Q: The target is AtuR, a MerR family transcriptional regulator of citronellol degradation from Maricaulaceae, and the binder is a nanobody. Residues are numbered sequentially along each chain.
Target sequence: MAQTSARTKAGEASETLYGIADLAAHFDISQRTIRFYEDKGLISPKRVGTQRIYTETDRQRLSLILRAKAIGSKLSEIRTFLELFGREGEGRERQLRYVIERTGEKIAELEDKRRQIDETLDELRIIHEGSKERLRKLKG
Starting nanobody, the first working design: QVQLQESGGGLVQAGGSLRLSCAASGSISRFSDMGWYRQAPGKQREFVAISRIRGTGYAGSVKGRFTISRDNAKNTVYLQMNSLEPEDTAVYYCNVLEGMDDYWGQGTQVTVSA

Structure prediction before any mutation:
Amino acid sequence: MAQTSARTKAGEASETLYGIADLAAHFDISQRTIRFYEDKGLISPKRVGTQRIYTETDRQRLSLILRAKAIGSKLSEIRTFLELFGREGEGRERQLRYVIERTGEKIAELEDKRRQIDETLDELRIIHEGSKERLRKLKG
Amino acid sequence: QVQLQESGGGLVQAGGSLRLSCAASGSISRFSDMGWYRQAPGKQREFVAISRIRGTGYAGSVKGRFTISRDNAKNTVYLQMNSLEPEDTAVYYCNVLEGMDDYWGQGTQVTVSA
């Protein structure tokens, strides 16, 4: 089997570095959002002069933060999850059990909210059509 | 587990075009993020483009020249590279983020001659 001549040796593959603008574009978020998570201690860029330099680790942590946020995790929960990230064996099992529990709780919450939204929409449709009829009669 | 297969690299003259493909197989969902990075000789790997369920993102150096697109039925992401310049010469890597897991391809060489 021919080794691909394009295979980059591990020692030659530099860690990806990001300025804040490229990291923001990567995730389609604002630079302010990135600084918010930095201020909360969830990501820790290096300072080189006046520039913040983010690493592959920062990108990985940010992707986890955003995924956890999307399932409704609080910052304290996100911090706990990040402490488990990258572990194997027992640590990975704890990470997976945590995710199963949190996503199960979020699914139930969202299902209840969907029911409430449907009820609200039903009411709004009645009000909307009723108001259109009243306006028609008033202008009539 | 996700396996990635890049293709479409090669040699092209400046001003030309290439289209890269990355087919993902295994346990992958439509919610995955799929994207491209590149590494030129002696340089750090840099972000190129990403396709997410809610949109796309591009590095400033390629915006307007490169277009990422995705075929969810085939779990394949494409990078259309137009107006290629010698500075685009690099190994291009496919990346997939599925759930909490990152996967990387082995890369495909793109060489742009003057």
Every structure and every effect on binding given here is the output of a prediction model, not a laboratory measurement. The first mutant carries two CDR3 mutations, Leu97→Ile and Gly99→Glu. How does it fare?

A: It is strongly disfavored by the calculation, so the working design stays as it is. In that design, the binder's Leu97 lies lightly against the target's Ser63, and Gly99 is just within reach of the target's Arg67. The mutant gives no reliable pose, so its new contacts can't be read. A glutamate near an arginine looks attractive on charge alone, but that isn't enough here, and the old contacts don't explain the drop.

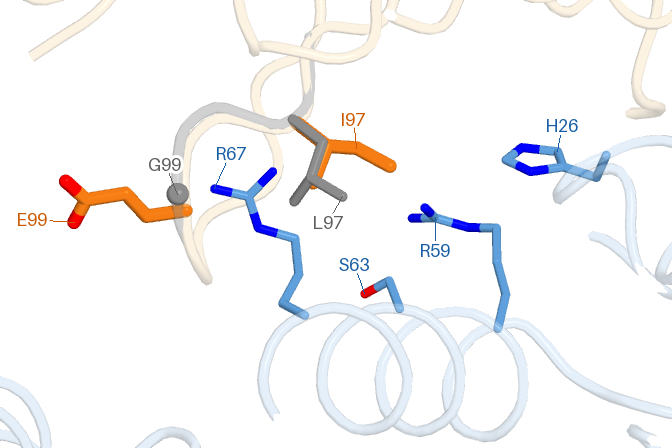
Leu97→Ile and Gly99→Glu laid onto the earlier design's pose, with old side chains gray, new ones orange and the target's His26, Arg59, Ser63 and Arg67 blue. These views use one predicted model apiece and draw its polar contacts as dashes; the discussion ignores those that don't recur across predictions.

Q: What if the working design takes Arg52→Glu in CDR2 together with Gly99→Trp and Met100→Val in CDR3?

A: Predicted affinity falls sharply, and none of the three is kept. Arg52 does a lot in the working design: its side chain hydrogen-bonds to the backbone of the target's His26, packs against Phe27 and Asp28, and forms a salt bridge with Asp28. Met100 packs against the target's Leu64, Phe81 and Val99. The mutant has no dependable pose. A likely contributor is charge, since glutamate would face Asp28 with the same sign, but the three mutations can't be separated.

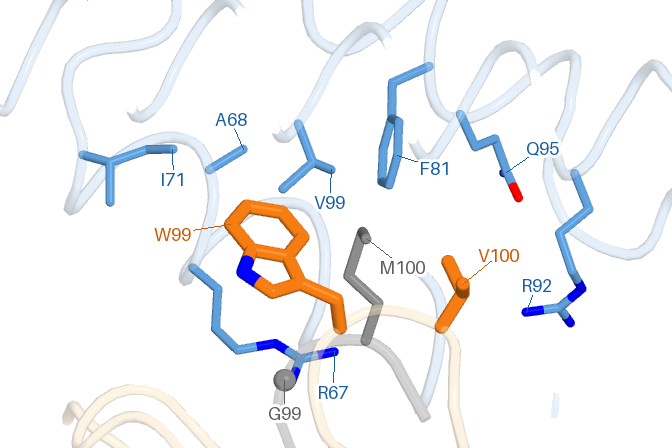
Gly99→Trp and Met100→Val, with the target's Arg67, Ala68, Ile71, Phe81, Arg92, Gln95 and Val99.

Q: The next mutant combines two CDR2 mutations, Ile50→Leu and Gly57→Ala, with Leu97→His in CDR3. What does the model say?

A: By the model, it is far less likely to bind, and the working design is unchanged. Ile50 packs on the target's His26, Gly57 sits at the edge of Ala25, and Leu97 has its light contact with Ser63. The prediction places the mutant nowhere with confidence. Leucine and alanine are both mild replacements, so the contacts give no clear reason for so large a loss, and no single mutation can be blamed.

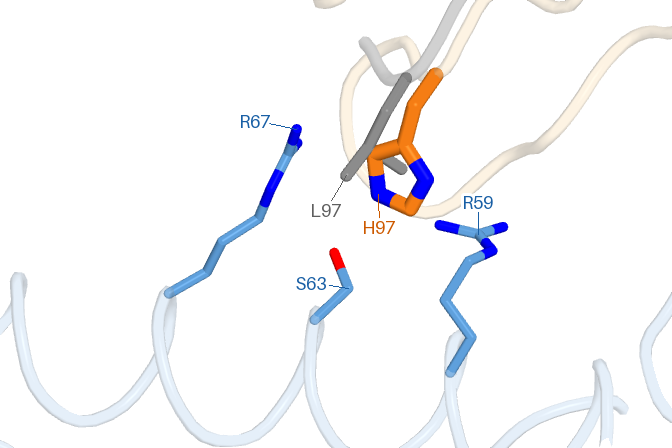
Leu97→His, with the target's Arg59, Ser63 and Arg67.

Q: And Tyr58→Phe in CDR2, with Leu97→Arg and Gly99→Asp in CDR3?

A: This mutant is disfavored by the calculation, though less severely, and it is not carried forward. Tyr58 makes only slight contact with the target's Ala25, while Leu97 and Gly99 lie near Ser63 and Arg67. Again the new pose is too uncertain to interpret. One possible reason is that Leu97→Arg brings a positive charge into a region that already holds the target's Arg59 and Arg67.

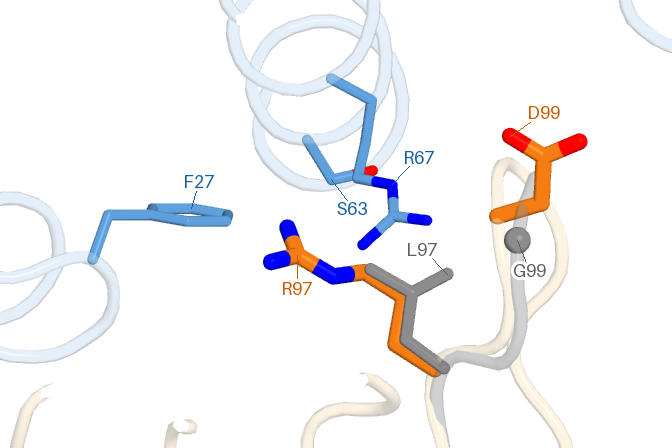
Leu97→Arg and Gly99→Asp laid onto the earlier design's pose, with the target's Phe27, Ser63 and Arg67.

Q: Suppose Arg52→Trp in CDR2 is joined by Leu97→Ile and Gly99→Arg in CDR3?

A: The model ranks it much less likely to bind, so the working design remains in place. Tryptophan could still pack near the target's Phe27, but it has no positive charge to pair with Asp28, which may be part of the problem. Leu97 and Gly99 start with only marginal contacts, to Ser63 and Arg67. With no trustworthy pose for the mutant, the share of each mutation stays unknown.

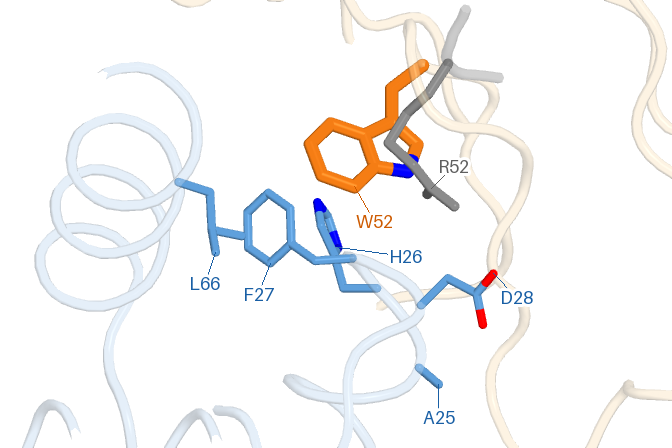
Arg52→Trp, with the target's Ala25, His26, Phe27, Asp28 and Leu66.

Q: What about Phe31→Tyr in CDR1 with Asn95→Asp in CDR3?

A: Predicted affinity falls, and both mutations are dropped. Phe31 has no lasting contact with the target, and Asn95 only brushes the target's Arg59. An aspartate there might be expected to pair with that arginine, yet the mutant yields no confident placement. The earlier contacts don't account for the result.

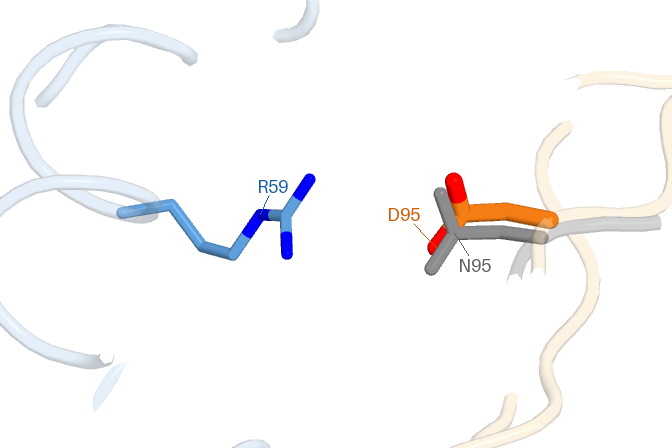
Asn95→Asp, with the target's Arg59.

Q: Now Ala59→Tyr, late in CDR2, plus Asn95→Val in CDR3?

A: That pair is strongly disfavored by the calculation, and the working design holds. Ala59 is a small residue lying close to the target's Asp22, and Asn95 is near Arg59. The mutant's pose can't be trusted. Size is a plausible reason: tyrosine is far bulkier than alanine and may not fit so near the target. Valine also gives up asparagine's polar group, so the two effects remain tangled.

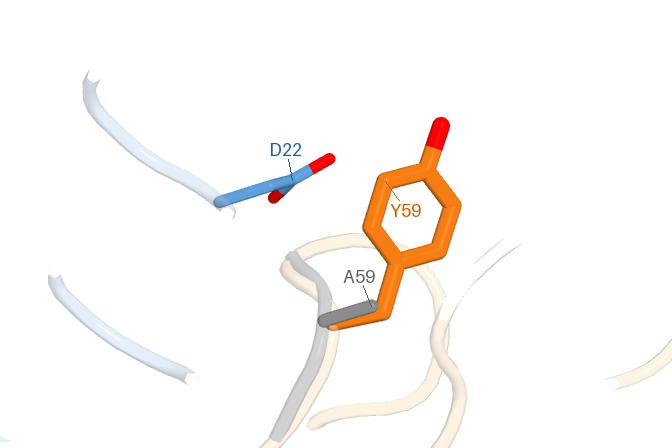
Ala59→Tyr laid onto the earlier design's pose, with the target's Asp22.

Q: Next come Thr56→Ile in CDR2 and, in CDR3, Met100→Leu and Asp102→Asn. Does that change anything?

A: Hardly: the model sees it as about as likely to bind as the working design, which is kept. Thr56 has no steady contact with the target, and neither does Ile56. Leu100 still packs on the target's Leu64 but meets Phe85 instead of Phe81 and Val99. Asp102 has a salt bridge with the target's Arg59; Asn102 replaces it with hydrogen bonds to Glu56 and Arg59 and packing on Gln60. Elsewhere, the binder's Arg52 loses its salt bridge with Asp28 and gains a hydrogen bond to the backbone of Phe27, while Asn95 gains one to Arg59. These gains and losses may roughly cancel.

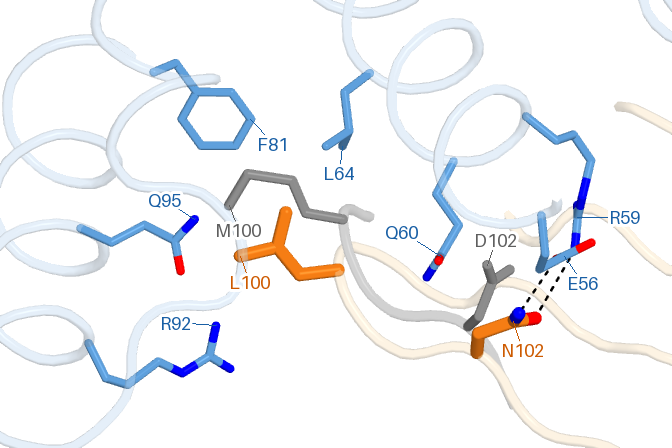
Met100→Leu and Asp102→Asn, with the target's Glu56, Arg59, Gln60, Leu64, Phe81, Arg92 and Gln95.

Q: From the same working design, what do Ile50→Val in CDR2 and Asp102→Ala in CDR3 do?

A: Predicted affinity is essentially level, so neither mutation is adopted. Val50 keeps the packing on the target's His26, as expected of a similar greasy side chain. Ala102 loses the salt bridge with Arg59 and is left with faint contacts to Arg7, Thr8, Glu56 and Gln60. The whole pose shifts as well: the binder's Asp33 gains a salt bridge with Arg67 and Tyr37 a hydrogen bond to Arg59, while Arg45 loses its hydrogen bond to Thr16 and Arg52 its salt bridge with Asp28. Those new contacts may offset the lost ones.

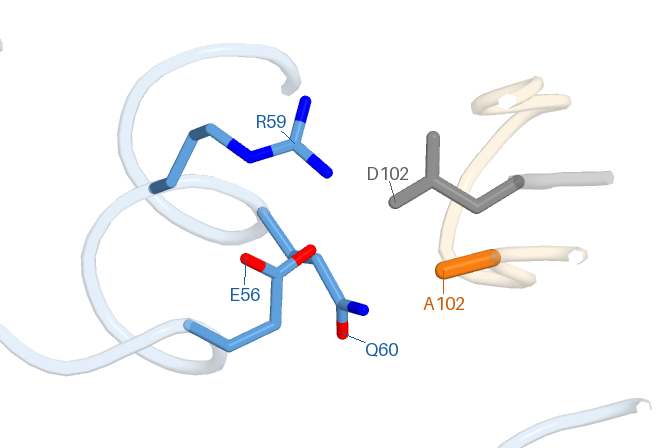
Asp102→Ala, with the target's Glu56, Arg59 and Gln60.

Q: Consider two CDR1 mutations, Ile28→Val and Phe31→Ile.

A: This mutant is favored by the calculation and becomes the working design. Neither position has a steady contact with the target, before or after. What changes is the pose: the binder's Asp101 gains a salt bridge with the target's Arg7 and Trp104 packs on Thr8, while Arg52 loses its salt bridge with Asp28 and Met100 its packing on Val99. Any benefit therefore seems indirect, and the contacts don't show how the two mutations bring it about.

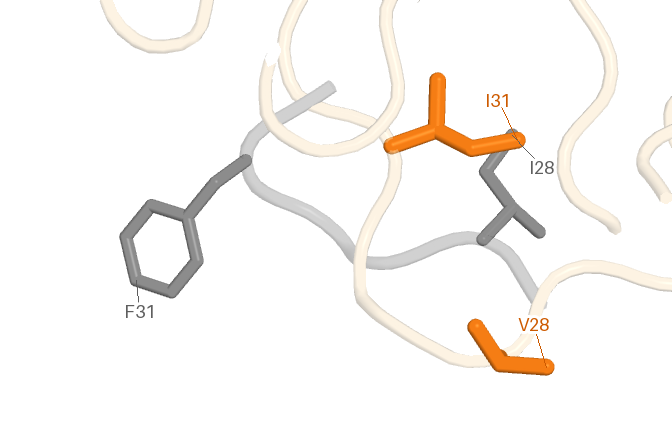
Ile28→Val and Phe31→Ile, with the old binder laid onto the new pose and no target residue close enough to be drawn.

Q: On that new working design, what follows from Ile53→Arg in CDR2 with Gly99→Leu and Asp102→Asn in CDR3?

A: Predicted affinity rises, and all three mutations are carried forward. Arg53, like Ile53, has no steady contact. Gly99 gives up a backbone hydrogen bond to the target's Arg67, and Leu99 lies lightly against Leu64 and Arg67. Asp102 has a salt bridge with Arg59 and a hydrogen bond to Gln60, but its charge also sits close to the like charge of Glu56. Asn102 is neutral, hydrogen-bonds to Glu56 and packs on Gln60, so relief of that repulsion may help. In addition, the binder's Ile31 gains a backbone hydrogen bond to Arg67, and Asp33 gains a salt bridge with Arg67 and a hydrogen bond to Ser63. The mutations aren't tested apart.

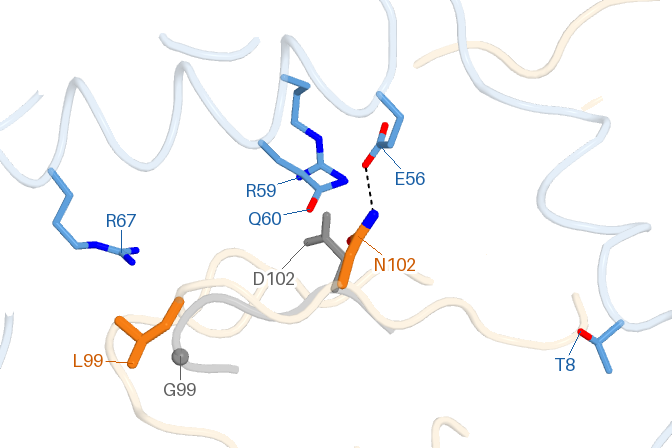
Gly99→Leu and Asp102→Asn, with the target's Thr8, Glu56, Arg59, Gln60 and Arg67.

Q: Does Gly57→Glu in CDR2 with Leu97→Phe in CDR3 take it further?

A: No, the model makes this mutant less likely to bind, and the working design stands. Phe97 actually touches more of the target, packing on Ser63 and Leu64 as well as the Gln60 that Leu97 already covers. Glu57, however, lands near the target's Asp28, where Gly57 has only light contact with Ala25 and His26. That meeting of like charges is a plausible cost. The binder's Ile50 also loses its packing on His26.

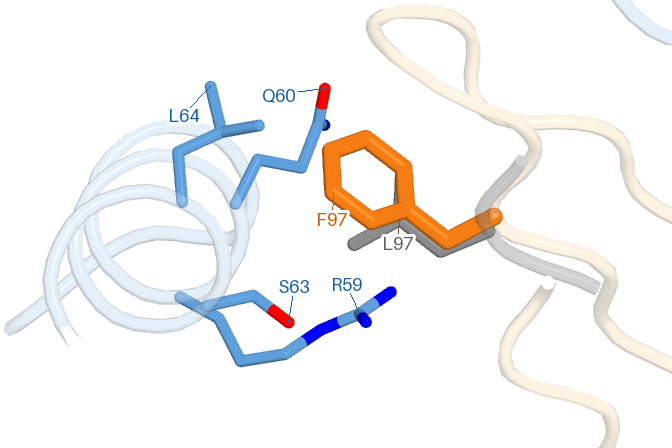
Leu97→Phe, with the target's Arg59, Gln60, Ser63 and Leu64.

Q: What of Asp33→Leu in CDR1 and Glu98→Asn in CDR3?

A: The calculation favors it, and both mutations join the working design. That is surprising on contacts alone, because Asp33 gives up a salt bridge with the target's Arg67 and a hydrogen bond to Ser63. Leu33 has only light contact with His26, Phe27, Ser63 and Arg67, and position 98 has no steady contact either way. Around them, the binder's Tyr37 gains a hydrogen bond to Arg59, Phe47 packs on Asp22, and Arg52 hydrogen-bonds to the backbone of Ala25. These may compensate, though the contacts don't settle it.

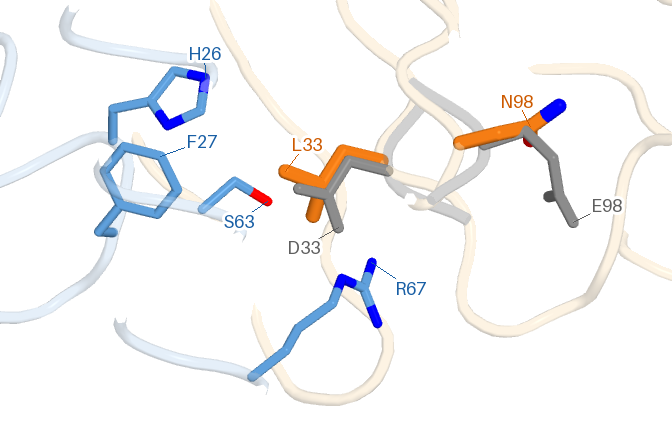
Asp33→Leu and Glu98→Asn, with the target's His26, Phe27, Ser63 and Arg67.

Q: Then Arg52→Ile in CDR2, with Leu99→Gln and Tyr103→Leu in CDR3?

A: Predicted affinity drops steeply, and nothing is kept. Arg52 now hydrogen-bonds to the backbone of the target's Ala25 and His26, packs on Phe27 and Asp28, and holds its salt bridge with Asp28. Isoleucine can't supply that charge. Leu99, by this point packed on Leu64 and Val99, is swapped for a polar side chain, while Tyr103 has no steady contact to lose. The mutant's pose is unreliable, so the blame can't be divided.

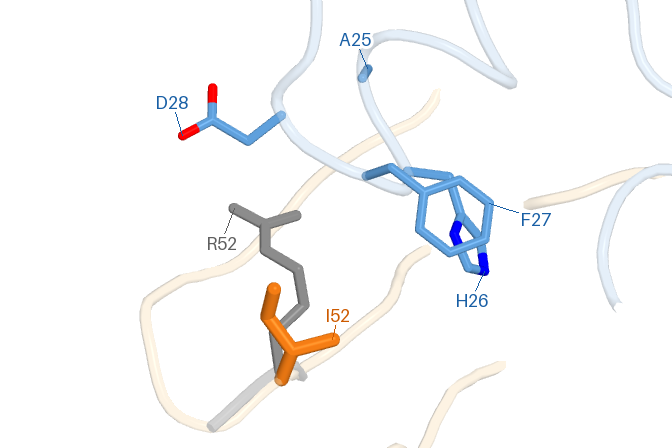
Arg52→Ile laid onto the earlier design's pose, with the target's Ala25, His26, Phe27 and Asp28.

Q: How about Ile50→Met and Ala59→Phe in CDR2, with Asn95→Asp in CDR3?

A: By the model, this one is far less likely to bind, and the working design is untouched. Ile50 packs on the target's His26, Ala59 lies near Asp22, and Asn95 hydrogen-bonds to Arg59. No confident pose emerges to show what replaces these contacts. Phenylalanine's bulk at the snug position 59 may be one cause, but the three mutations come as a set.

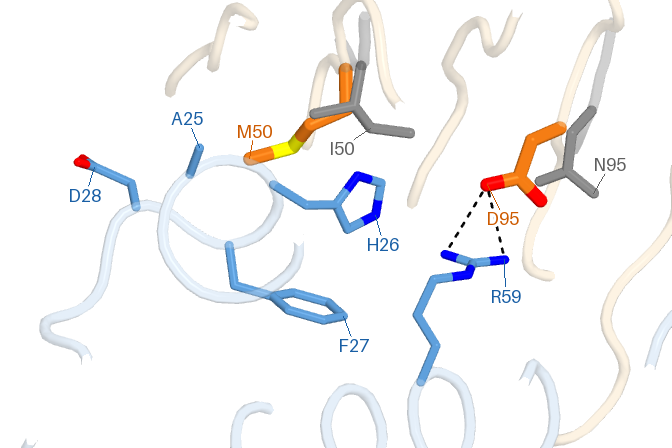
Ile50→Met and Asn95→Asp, with the target's Ala25, His26, Phe27, Asp28 and Arg59.

Q: And Ser32→Met in CDR1 with Leu99→Gly and Tyr103→His in CDR3?

A: It is heavily disfavored by the calculation and goes no further. Leu99→Gly removes the side chain that packs on the target's Leu64 and Val99, a probable loss of greasy contact. Ser32 only grazes Arg67, and Tyr103 has no steady contact. Since the model can't place the mutant securely, the other two mutations may matter too.

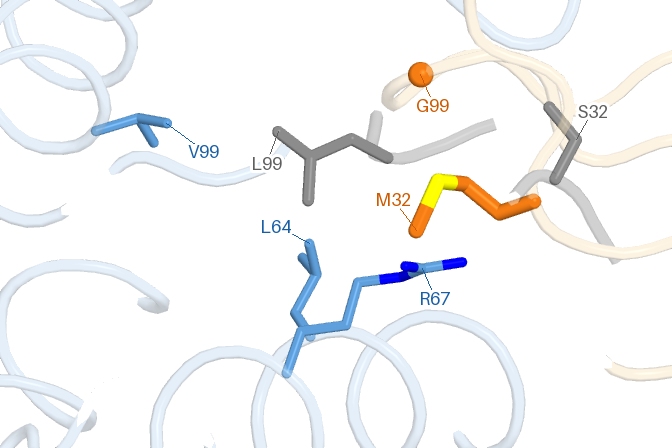
Ser32→Met and Leu99→Gly laid onto the earlier design's pose, with the target's Leu64, Arg67 and Val99.

Q: What happens with Arg52→Phe in CDR2 and Leu97→Asn in CDR3?

A: Predicted affinity falls a long way, leaving the working design as it was. Phenylalanine might still stack near the target's Phe27, but it can't form the salt bridge with Asp28, a likely part of the loss. Leu97 packs on Arg59 and Gln60, and asparagine is smaller and more polar. The new pose is not dependable, and the two effects can't be told apart.

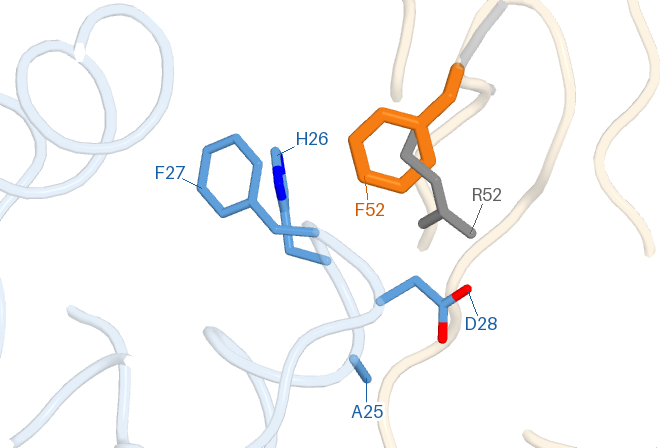
Arg52→Phe laid onto the earlier design's pose, with the target's Ala25, His26, Phe27 and Asp28.

Q: Take Ile31→Ala in CDR1 with Ile50→Thr in CDR2.

A: The model rates this mutant less likely to bind, and it doesn't replace the working design. Yet the listed contacts survive: Ala31 keeps the backbone hydrogen bond to the target's Arg67, Thr50 still packs on His26, and the binder's Leu33 even gains packing on Phe27. The contacts therefore don't explain the fall. Losing greasy surface at both positions is one possibility.

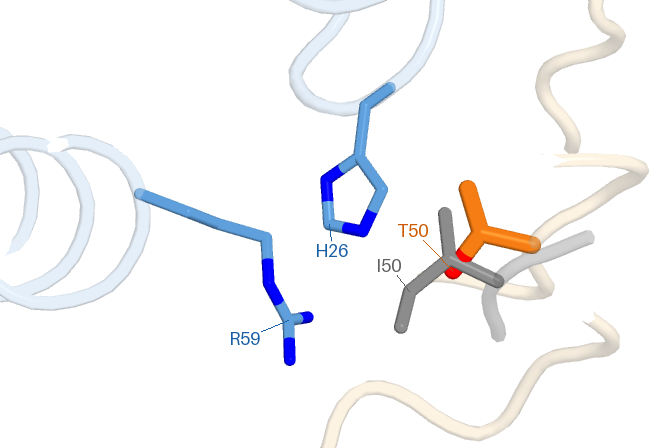
Ile50→Thr, with the target's His26 and Arg59.

Q: Which design is best overall?

A: It is the working design set by Asp33→Leu and Glu98→Asn, which also carries Ile28→Val, Phe31→Ile, Ile53→Arg, Gly99→Leu and Asp102→Asn. The calculation favors it by a wide margin over the starting nanobody, with moderate confidence in the interface.
Best design: QVQLQESGGGLVQAGGSLRLSCAASGSVSRISLMGWYRQAPGKQREFVAISRRRGTGYAGSVKGRFTISRDNAKNTVYLQMNSLEPEDTAVYYCNVLNLMDNYWGQGTQVTVSA

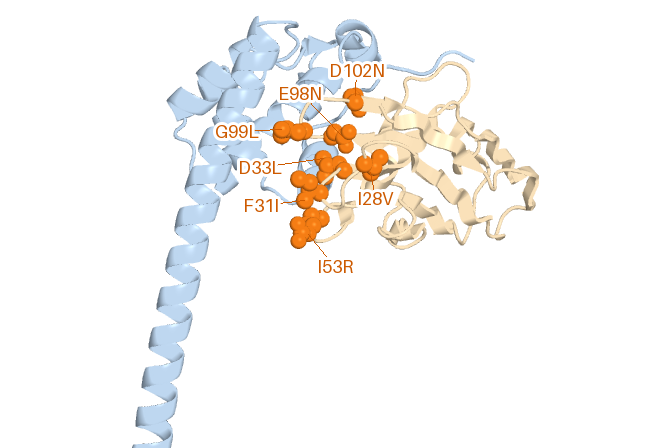
The whole final complex, with the target pale blue, the binder pale orange and the side chains that differ from the start shown as orange spheres.

Q: What, then, does this target want from a binder?

A: The predictions favor a positive charge at position 52, where Arg52 meets the target's Asp28 and the backbone of Ala25 and His26. Glutamate, tryptophan, isoleucine and phenylalanine all do much worse there, though always alongside other mutations. Position 50 wants a compact greasy side chain against His26: isoleucine is best and valine about equal, while the mutants with leucine, methionine or threonine lose.

In CDR3, leucine suits position 99, facing Leu64 and Val99; the mutants with charged residues, tryptophan, glutamine or glycine there do not hold up. Leu97 and Asn95 are best left alone, since every mutant that changes either one loses. Position 100 wants a greasy side chain, with methionine the safe choice. Asparagine fits position 102 beside Glu56 and Arg59, although aspartate and alanine are not clearly worse. Asp101 pairs with Arg92 and is never varied.

The framework residues Tyr37, Gln44, Arg45 and Phe47 cover Thr16, Leu17, Tyr18, Asp22 and His26. They are also untested, so keeping them is the cautious choice. The patterns to avoid are negative charge near Asp28 and bulk at position 59 near Asp22. Leucine at 33 and isoleucine at 31 come with predicted gains, but always in company, so their own share remains open.